Q: What is the target here? Its sequence is: MENYSCFALDRTFAALSEPTRRTILNQLVRGQEVTVTELARHLPIKLPTVLKHLNVLTQAGLVEREKRGRTVRVRLTPDPLKEAADWLTRYEGFWTQSLDRLTEIAEAREDAKRSSERKSPPKARGRS

The starting binder is a nanobody with this sequence: EVQLVESGGGLVQAGGSLRLSCVASGIDSESYFQAWYRQPPGNERDWVATILFRSTFYADSVKGRFTVSRDNAKNTLYLQMNSLEPEDTATYYCWDQKHRIWGQGTLVTVSS

Modelled complex:
Amino acid sequence: MENYSCFALDRTFAALSEPTRRTILNQLVRGQEVTVTELARHLPIKLPTVLKHLNVLTQAGLVEREKRGRTVRVRLTPDPLKEAADWLTRYEGFWTQSLDRLTEIAEAREDAKRSSERKSPPKARGRS
Amino acid sequence: EVQLVESGGGLVQAGGSLRLSCVASGIDSESYFQAWYRQPPGNERDWVATILFRSTFYADSVKGRFTVSRDNAKNTLYLQMNSLEPEDTATYYCWDQKHRIWGQGTLVTVSS
């Protein structure tokens, strides 16, 4: 945990910034391994493009691929998602501790576009 | 040895509710990626719901009716099933992704 660099977090967010890669991850939240062929069947893109997305996800540590004979199996490795979520949650405590500030924003008649979606306070960890 | 044991299945009328449990034994504290599947009679096993850390995910057919949750102190995964329909009739299995194991299944029958 301590040794997660800004490069690892950068790779995670970069991998998540693309809708097809998020769709791939959503299929993998079911928990079982799937073959690359099964994964590609549910996507409106061709296999070479699926493989490029899987390479990005693999480089970010979000999936693992394992060759079993003539098939390649894909599984979700969610630790980088947890680290990204923990990073985001760190800022949640700022907003939670500013409960009066949320009321103040709503009363200011400026865009009260942000309803507070309260979450647990962020975990205490460094900014790496 | 890691094992998963489902319970709570049974016969229920349409519109009713059931709560399934899946107790894990021999698993250490890192069982954060677990799912429910179901196998309707004569069909393949279908995904129902997943819990991943604190996040939950649901198949479209069960959204709003089913809730997956986990009690880490009891090492138990739950599936609360409300507004049950006859098409929910199936054997329900829990799955632990880390250990790649299935439970034995618990039968849910929803009568009209």

A: The target is a helix-turn-helix transcriptional regulator from Pseudomonadota. All the structures and binding effects that follow are computed estimates, which experiments would have to confirm. Residues are numbered sequentially along each chain, without an antibody scheme.

Q: Where does the nanobody sit?

A: It covers the target's loop from R30 to E33, the helix residue V29 just before it, a strand carrying R75 and L76, and a helix bearing P78, D79 and K82. The site mixes nonpolar surface, accessible backbone and charged side chains.

Q: Does L52→Y + R100→S strengthen or weaken the complex?

A: It is predicted to weaken it greatly, so the starting design remains the current lead. The binder's L52, in CDR2, rests on target P78, while R100, in CDR3, forms a salt bridge with target E33 and lies against R75. Serine cannot keep that charge pairing, and tyrosine adds bulk. Either could matter, but the mutant cannot be placed reliably on the target.

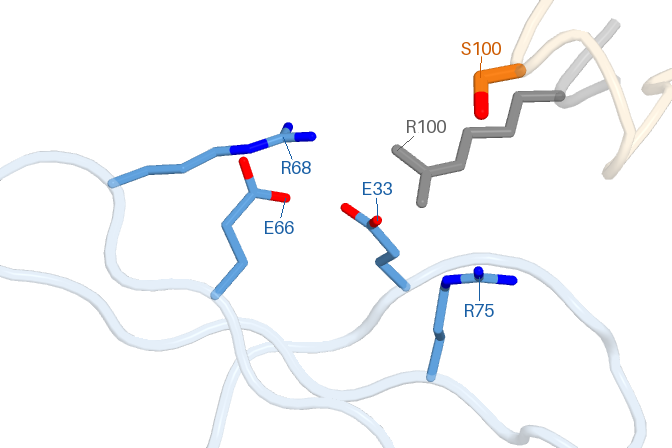
R100→S beside target E33, E66, R68 and R75, with the old side chain gray, the new one orange and target residues blue. Throughout, dashed lines are the polar contacts of just the one model drawn; only those that persist from model to model count as bonds in the text.

Q: Will the target be bound less tightly after L52→F?

A: Yes, less tightly, by prediction. Phenylalanine trades leucine's contact with target P78 for V29, L76 and L81. Meanwhile the binder's T50, F53 and W95 all lose some packing, which suggests that the ring fits at the expense of other residues. L52 stays.

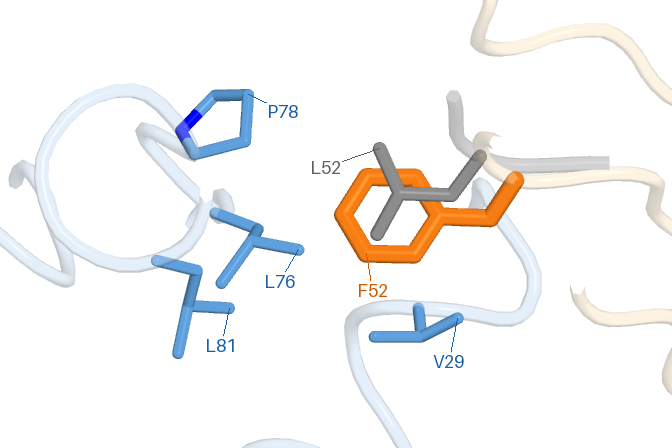
L52→F with target V29, L76, P78 and L81.

Q: Explain what F53→S does to binding.

A: It impairs predicted binding and is dropped. The binder's F53, in CDR2, covers target P78 and K82, whereas serine makes no lasting contact. It is probably too small and polar to replace a ring against this helix.

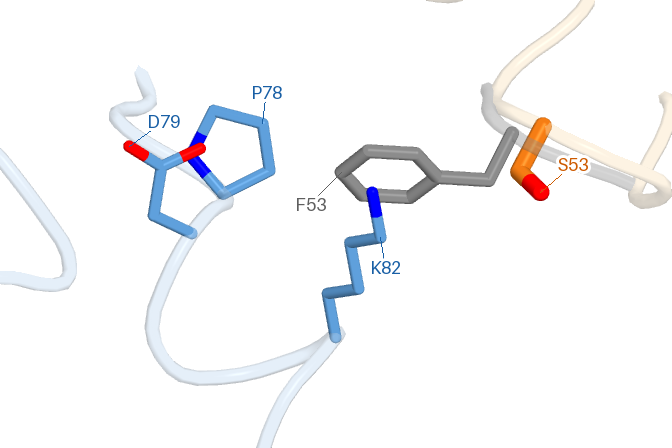
F53→S with target P78, D79 and K82.

Q: Would the F33→I + F57→P mutant be preferred over the current lead?

A: No; neither is predicted to bind better, so the lead stands. In CDR1, isoleucine keeps F33's contact with target L76 and exchanges V29 and G31 for P78. In CDR2, proline gives up F57's contact with target V29, and the binder's T50 moves its hydrogen bond from the backbone of target V29 to that of R30. Gains and losses may roughly cancel.

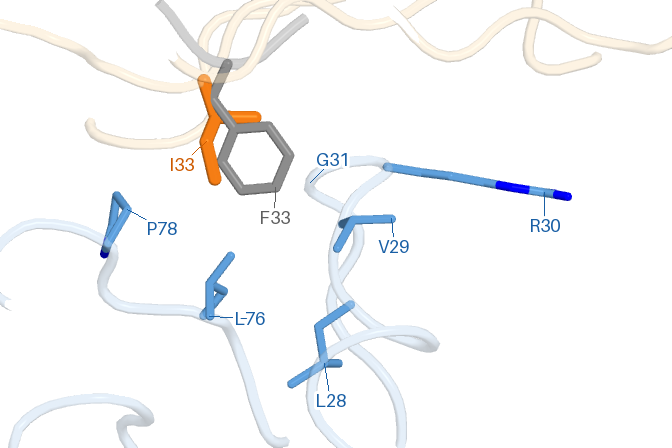
F33→I with target V29, G31, L76 and P78.

Q: Suppose F53→L + Q97→H were introduced. What would happen to binding?

A: It would be expected to improve, and this mutant becomes the current lead. Leucine keeps F53's contact with target K82 and reaches nonpolar L81 in place of P78. In CDR3, histidine preserves glutamine's hydrogen bonds to target R75 and the L76 backbone. It also bonds to the target's G31 backbone, lies against R75 and bonds to it through its own backbone. This mutant alone cannot apportion the benefit.

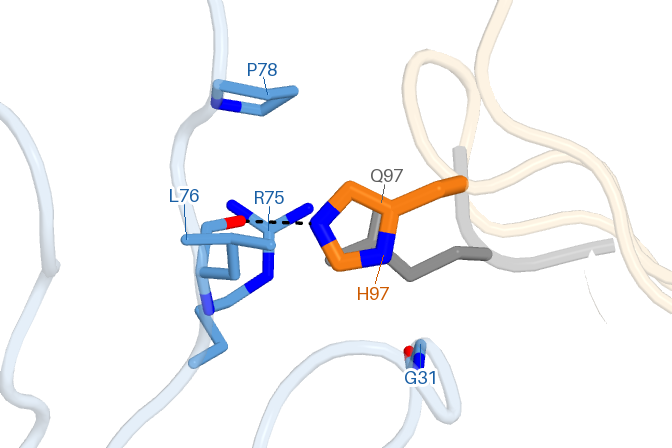
Q97→H with target G31, R75, L76 and P78.

Q: Does L53→V strengthen or weaken the complex?

A: It weakens the modelled complex greatly, so L53 stays. Leucine touches target L81 and K82, but valine, a carbon shorter, apparently cannot reach them in this setting. The binder's W95 also loses its hydrogen bond to the backbone of target G31, and its Y37 leaves target Q32.

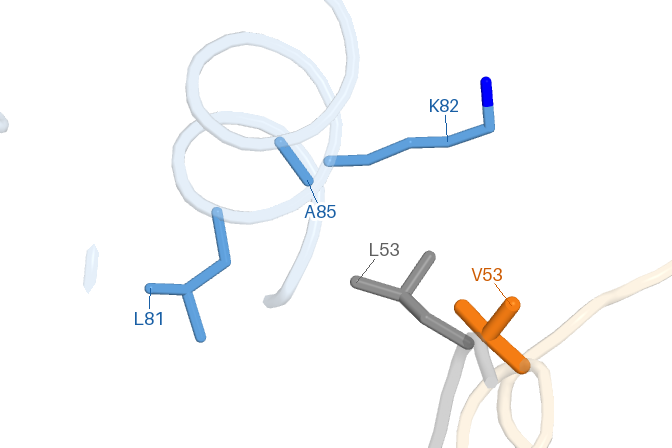
L53→V with target L81, K82 and A85.

Q: Will the target be bound less tightly after Y32→L + F33→L?

A: No, more tightly, according to the prediction, and both CDR1 mutations join the current lead. L32 gives up tyrosine's hydrogen bond to target D79 but nestles against P78, D79 and K82. L33 retains target V29 and G31 while releasing L76 and P78. The contacts do not readily explain the gain; perhaps the smaller side chains let the loop settle more comfortably.

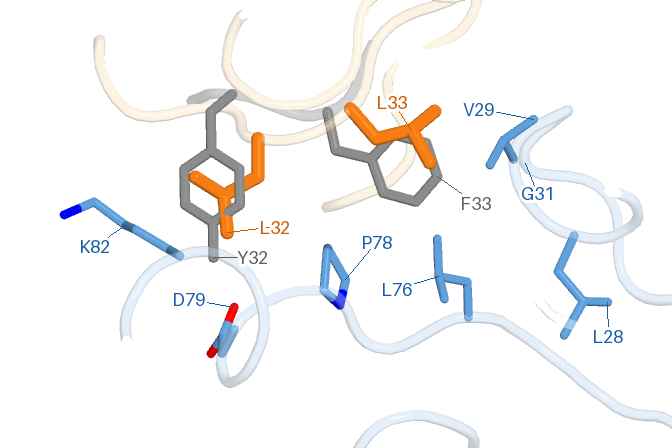
Y32→L + F33→L with target V29, G31, L76, P78, D79 and K82.

Q: What does L32→H + L52→M do to binding?

A: It impairs computed binding, and both leucines stay. Histidine holds on to target P78 and K82 but loses D79. Methionine leaves target P78 for V29 and L81, much as phenylalanine does at binder position 52. That shared shift may be unfavorable, although two mutations are involved here.

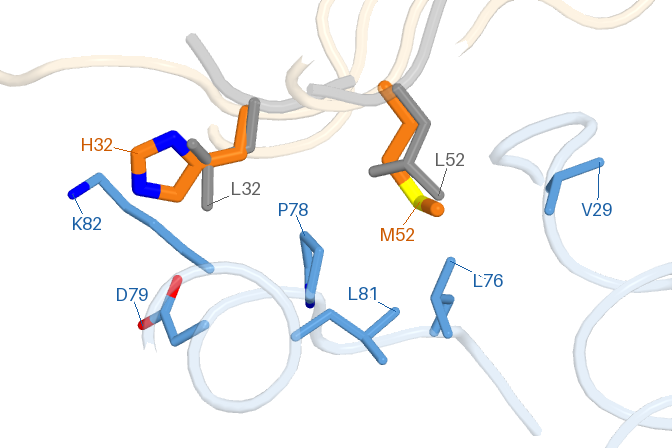
L32→H + L52→M with target V29, P78, D79, L81 and K82.

Q: Would L32→I + L33→N be preferred for engaging the target?

A: No, the current lead is predicted to bind far better. Its L32 covers target P78, D79 and K82, and its L33 meets target V29 and G31. The mutant has no dependable bound arrangement to compare. Isoleucine's branching near the backbone or asparagine's polarity beside a nonpolar patch could be responsible.

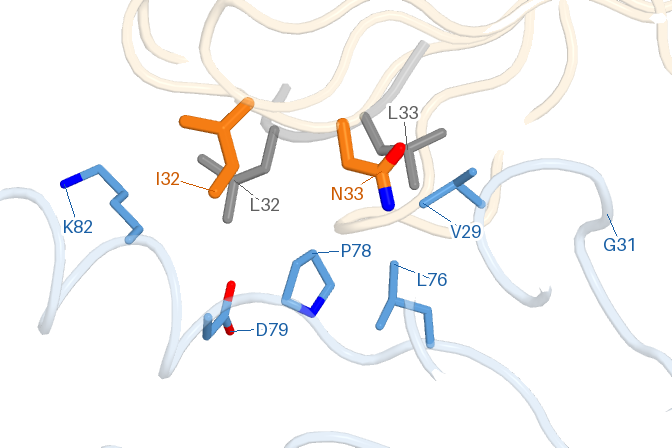
L32→I + L33→N with target V29, G31, P78, D79 and K82.

Q: Suppose the binder carried L33→S + F57→L. What would happen?

A: Binding would be expected to weaken sharply, so the lead is unchanged. Serine only grazes target V29, where L33 lies against both V29 and G31. Leucine at 57 still meets target V29, but the binder's T50 no longer packs there. Poorer coverage of that valine is a plausible cause, even though the binder's L52 now reaches it.

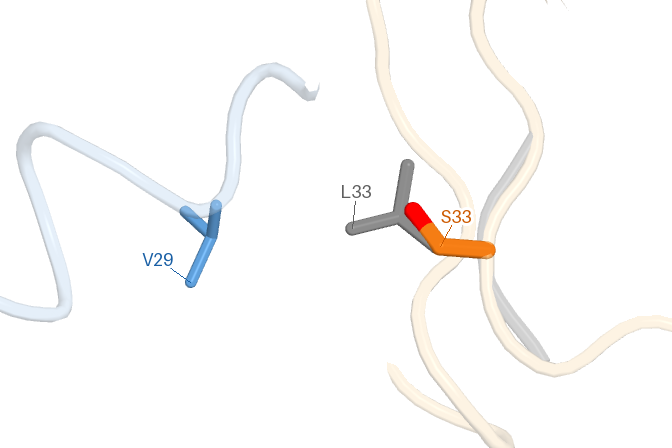
L33→S near target V29, with the old binder laid onto the new pose.

Q: Does L32→V + L52→Y strengthen or weaken the complex?

A: It weakens it greatly in the prediction, and neither mutation is kept. Tyrosine retains L52's contact with target P78, bonds to that residue's backbone and reaches L81. Valine, however, loses L32's hold on target P78, D79 and K82, and the binder's L33 comes away from target V29 and G31. The losses in CDR1 seem to outweigh the new contacts.

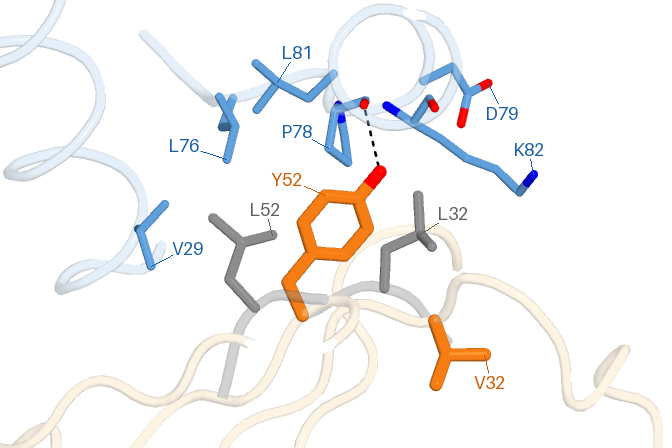
L32→V + L52→Y with target P78, D79, L81 and K82.

Q: Will the target be bound less tightly after H97→Q?

A: No, about equally tightly, as modelled, and H97 stays. Glutamine loses histidine's contacts with target R75 but still touches G31 and bonds to the L76 backbone, which may be what matters most here. This hints that F53→L drives the earlier paired gain, though CDR1 now differs.

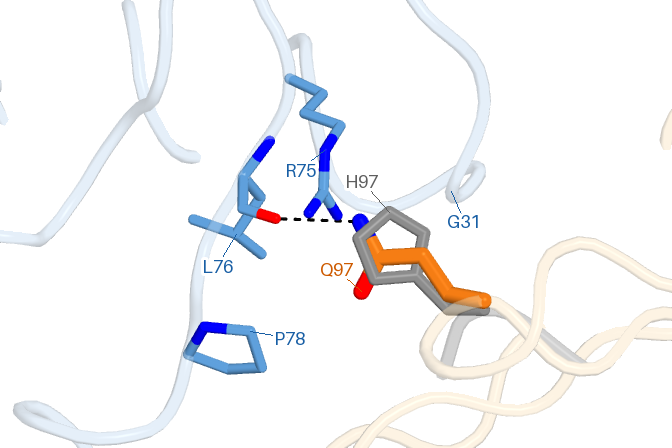
H97→Q with target G31, R75, L76 and P78.

Q: Explain what L53→V does to binding in the current lead.

A: It enhances predicted binding and is carried forward. Valine now keeps leucine's contacts with target L81 and K82. The binder's L52 gains target L76 and L81, and its R54 gains target A85. The same mutation fares badly alongside Y32 and F33, so the leucines now in CDR1 may let CDR2 sit closer to the helix, where a shorter side chain suffices.

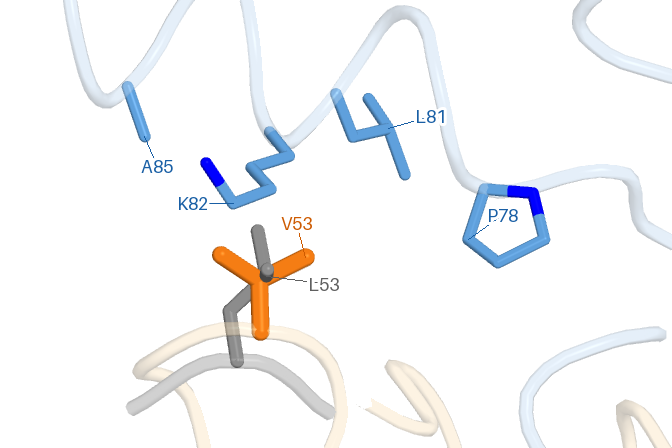
L53→V with target P78, L81, K82 and A85.

Q: Would L33→V + F57→W be preferred over this lead?

A: No, the current lead has far better computed binding. Its L33 touches target G31 and its F57 touches target V29. Shortening one side chain while enlarging the other may spoil the fit around that turn, but the mutant's placement is too uncertain to tell.

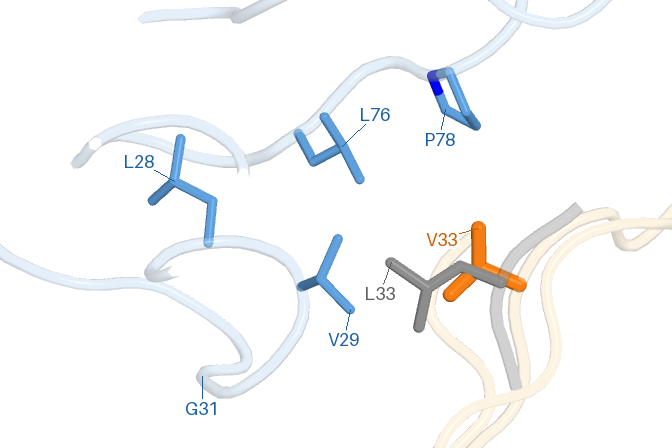
L33→V with target L28, V29, G31, L76 and P78.

Q: What would happen if L32→E + F57→I were introduced?

A: Binding would be expected to weaken, so both are dropped. Glutamate keeps L32's contacts with target P78 and K82 but loses D79, possibly because their negative charges repel. Isoleucine, like F57, meets target V29. The binder's W95 and W102 also lose target Q32, and either mutation could be behind that.

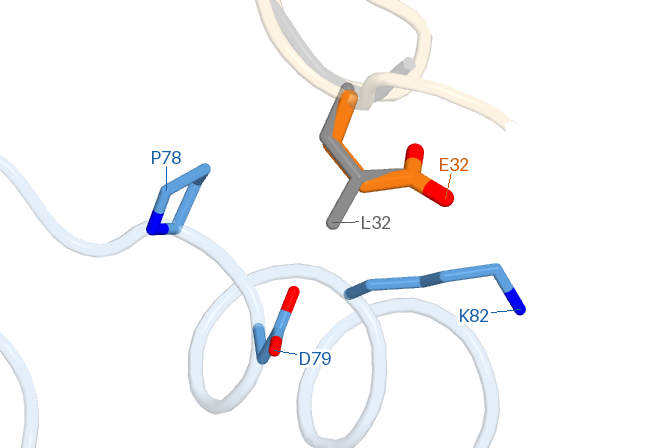
L32→E with target P78, D79 and K82.

Q: Does L32→H alone strengthen or weaken the complex?

A: It does neither appreciably, by prediction, and L32 stays. Histidine covers the same target residues, P78, D79 and K82, although the binder's L52 slips off P78. This tolerance points toward methionine as the trouble in L32→H + L52→M, with the caveat that binder position 53 differs between them.

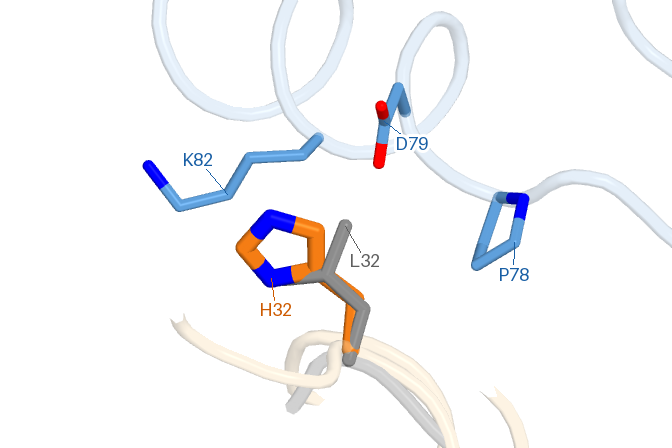
L32→H with target P78, D79 and K82.

Q: Will the target be bound less tightly after L32→W?

A: Yes, far less tightly in the model, so the lead holds. Tryptophan also touches target P78, D79 and K82, but the binder's L33 loses target G31 and its L52 loses target L76 and P78. The large ring probably displaces its neighbors, and a new salt bridge from binder R54 to target E92 does not appear to compensate.

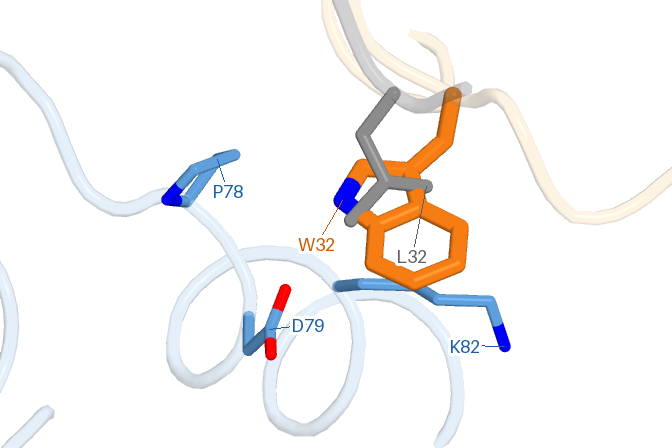
L32→W with target P78, D79 and K82.

Q: Explain what F57→L + R100→L does to binding.

A: It severely impairs predicted binding and is not kept. Binder position 57 still meets target V29, and position 100 still meets target R75, but arginine's salt bridges to target E33 and E64 vanish. The binder's H97 also loses its hydrogen bonds to R75. Those losses may outweigh any relief of repulsion from target R68 and R75, though F57→L could contribute too.

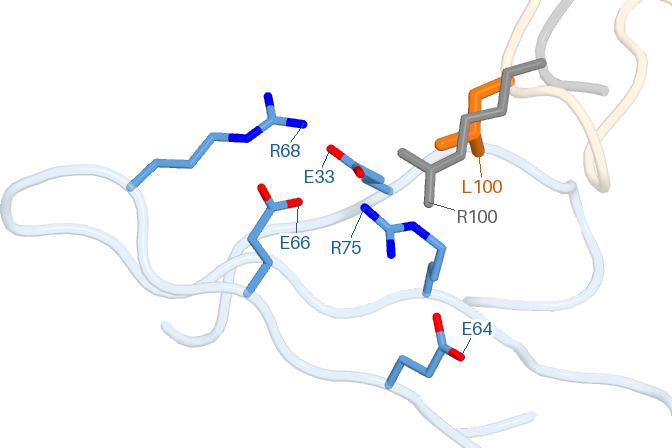
R100→L with target E33, E64, E66, R68 and R75.

Q: Which design is best overall?

A: The one carrying Y32→L + F33→L + F53→V + Q97→H, which is predicted to bind far better than the start, with a confidently modelled interface. Its sequence is: EVQLVESGGGLVQAGGSLRLSCVASGIDSESLLQAWYRQPPGNERDWVATILVRSTFYADSVKGRFTVSRDNAKNTLYLQMNSLEPEDTATYYCWDHKHRIWGQGTLVTVSS

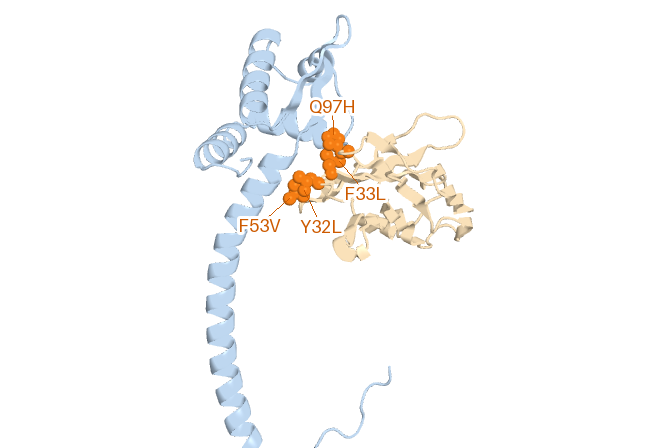
The whole final complex, with the target pale blue, the binder pale orange and side chains that differ from the start as orange spheres.

Q: So what does this target want from a binder?

A: The predictions favor moderately sized nonpolar side chains against the target's helix from P78 to K82: leucine at binder positions 32 and 52, and leucine or valine at 53, with valine preferred only alongside the CDR1 leucines. Histidine is tolerated at 32. Around target V29 to Q32, they favor the binder's L33 and F57, supported by hydrogen bonds from Y37, T50 and W95 to the target's backbone. In CDR3, they favor histidine or glutamine at 97 to bond with the backbone of target L76, and arginine at 100 to pair with target E33 and E64.

They disfavor tryptophan at binder position 32, phenylalanine at 52 and serine at 53. Valine, isoleucine or glutamate at 32, small or polar residues at 33, tyrosine or methionine at 52 and replacement of R100 also look risky, though that evidence comes only from paired mutations. Above all, the side chains of CDR1 and CDR2 seem to need sizing together, since the predicted fit of one depends on its neighbors.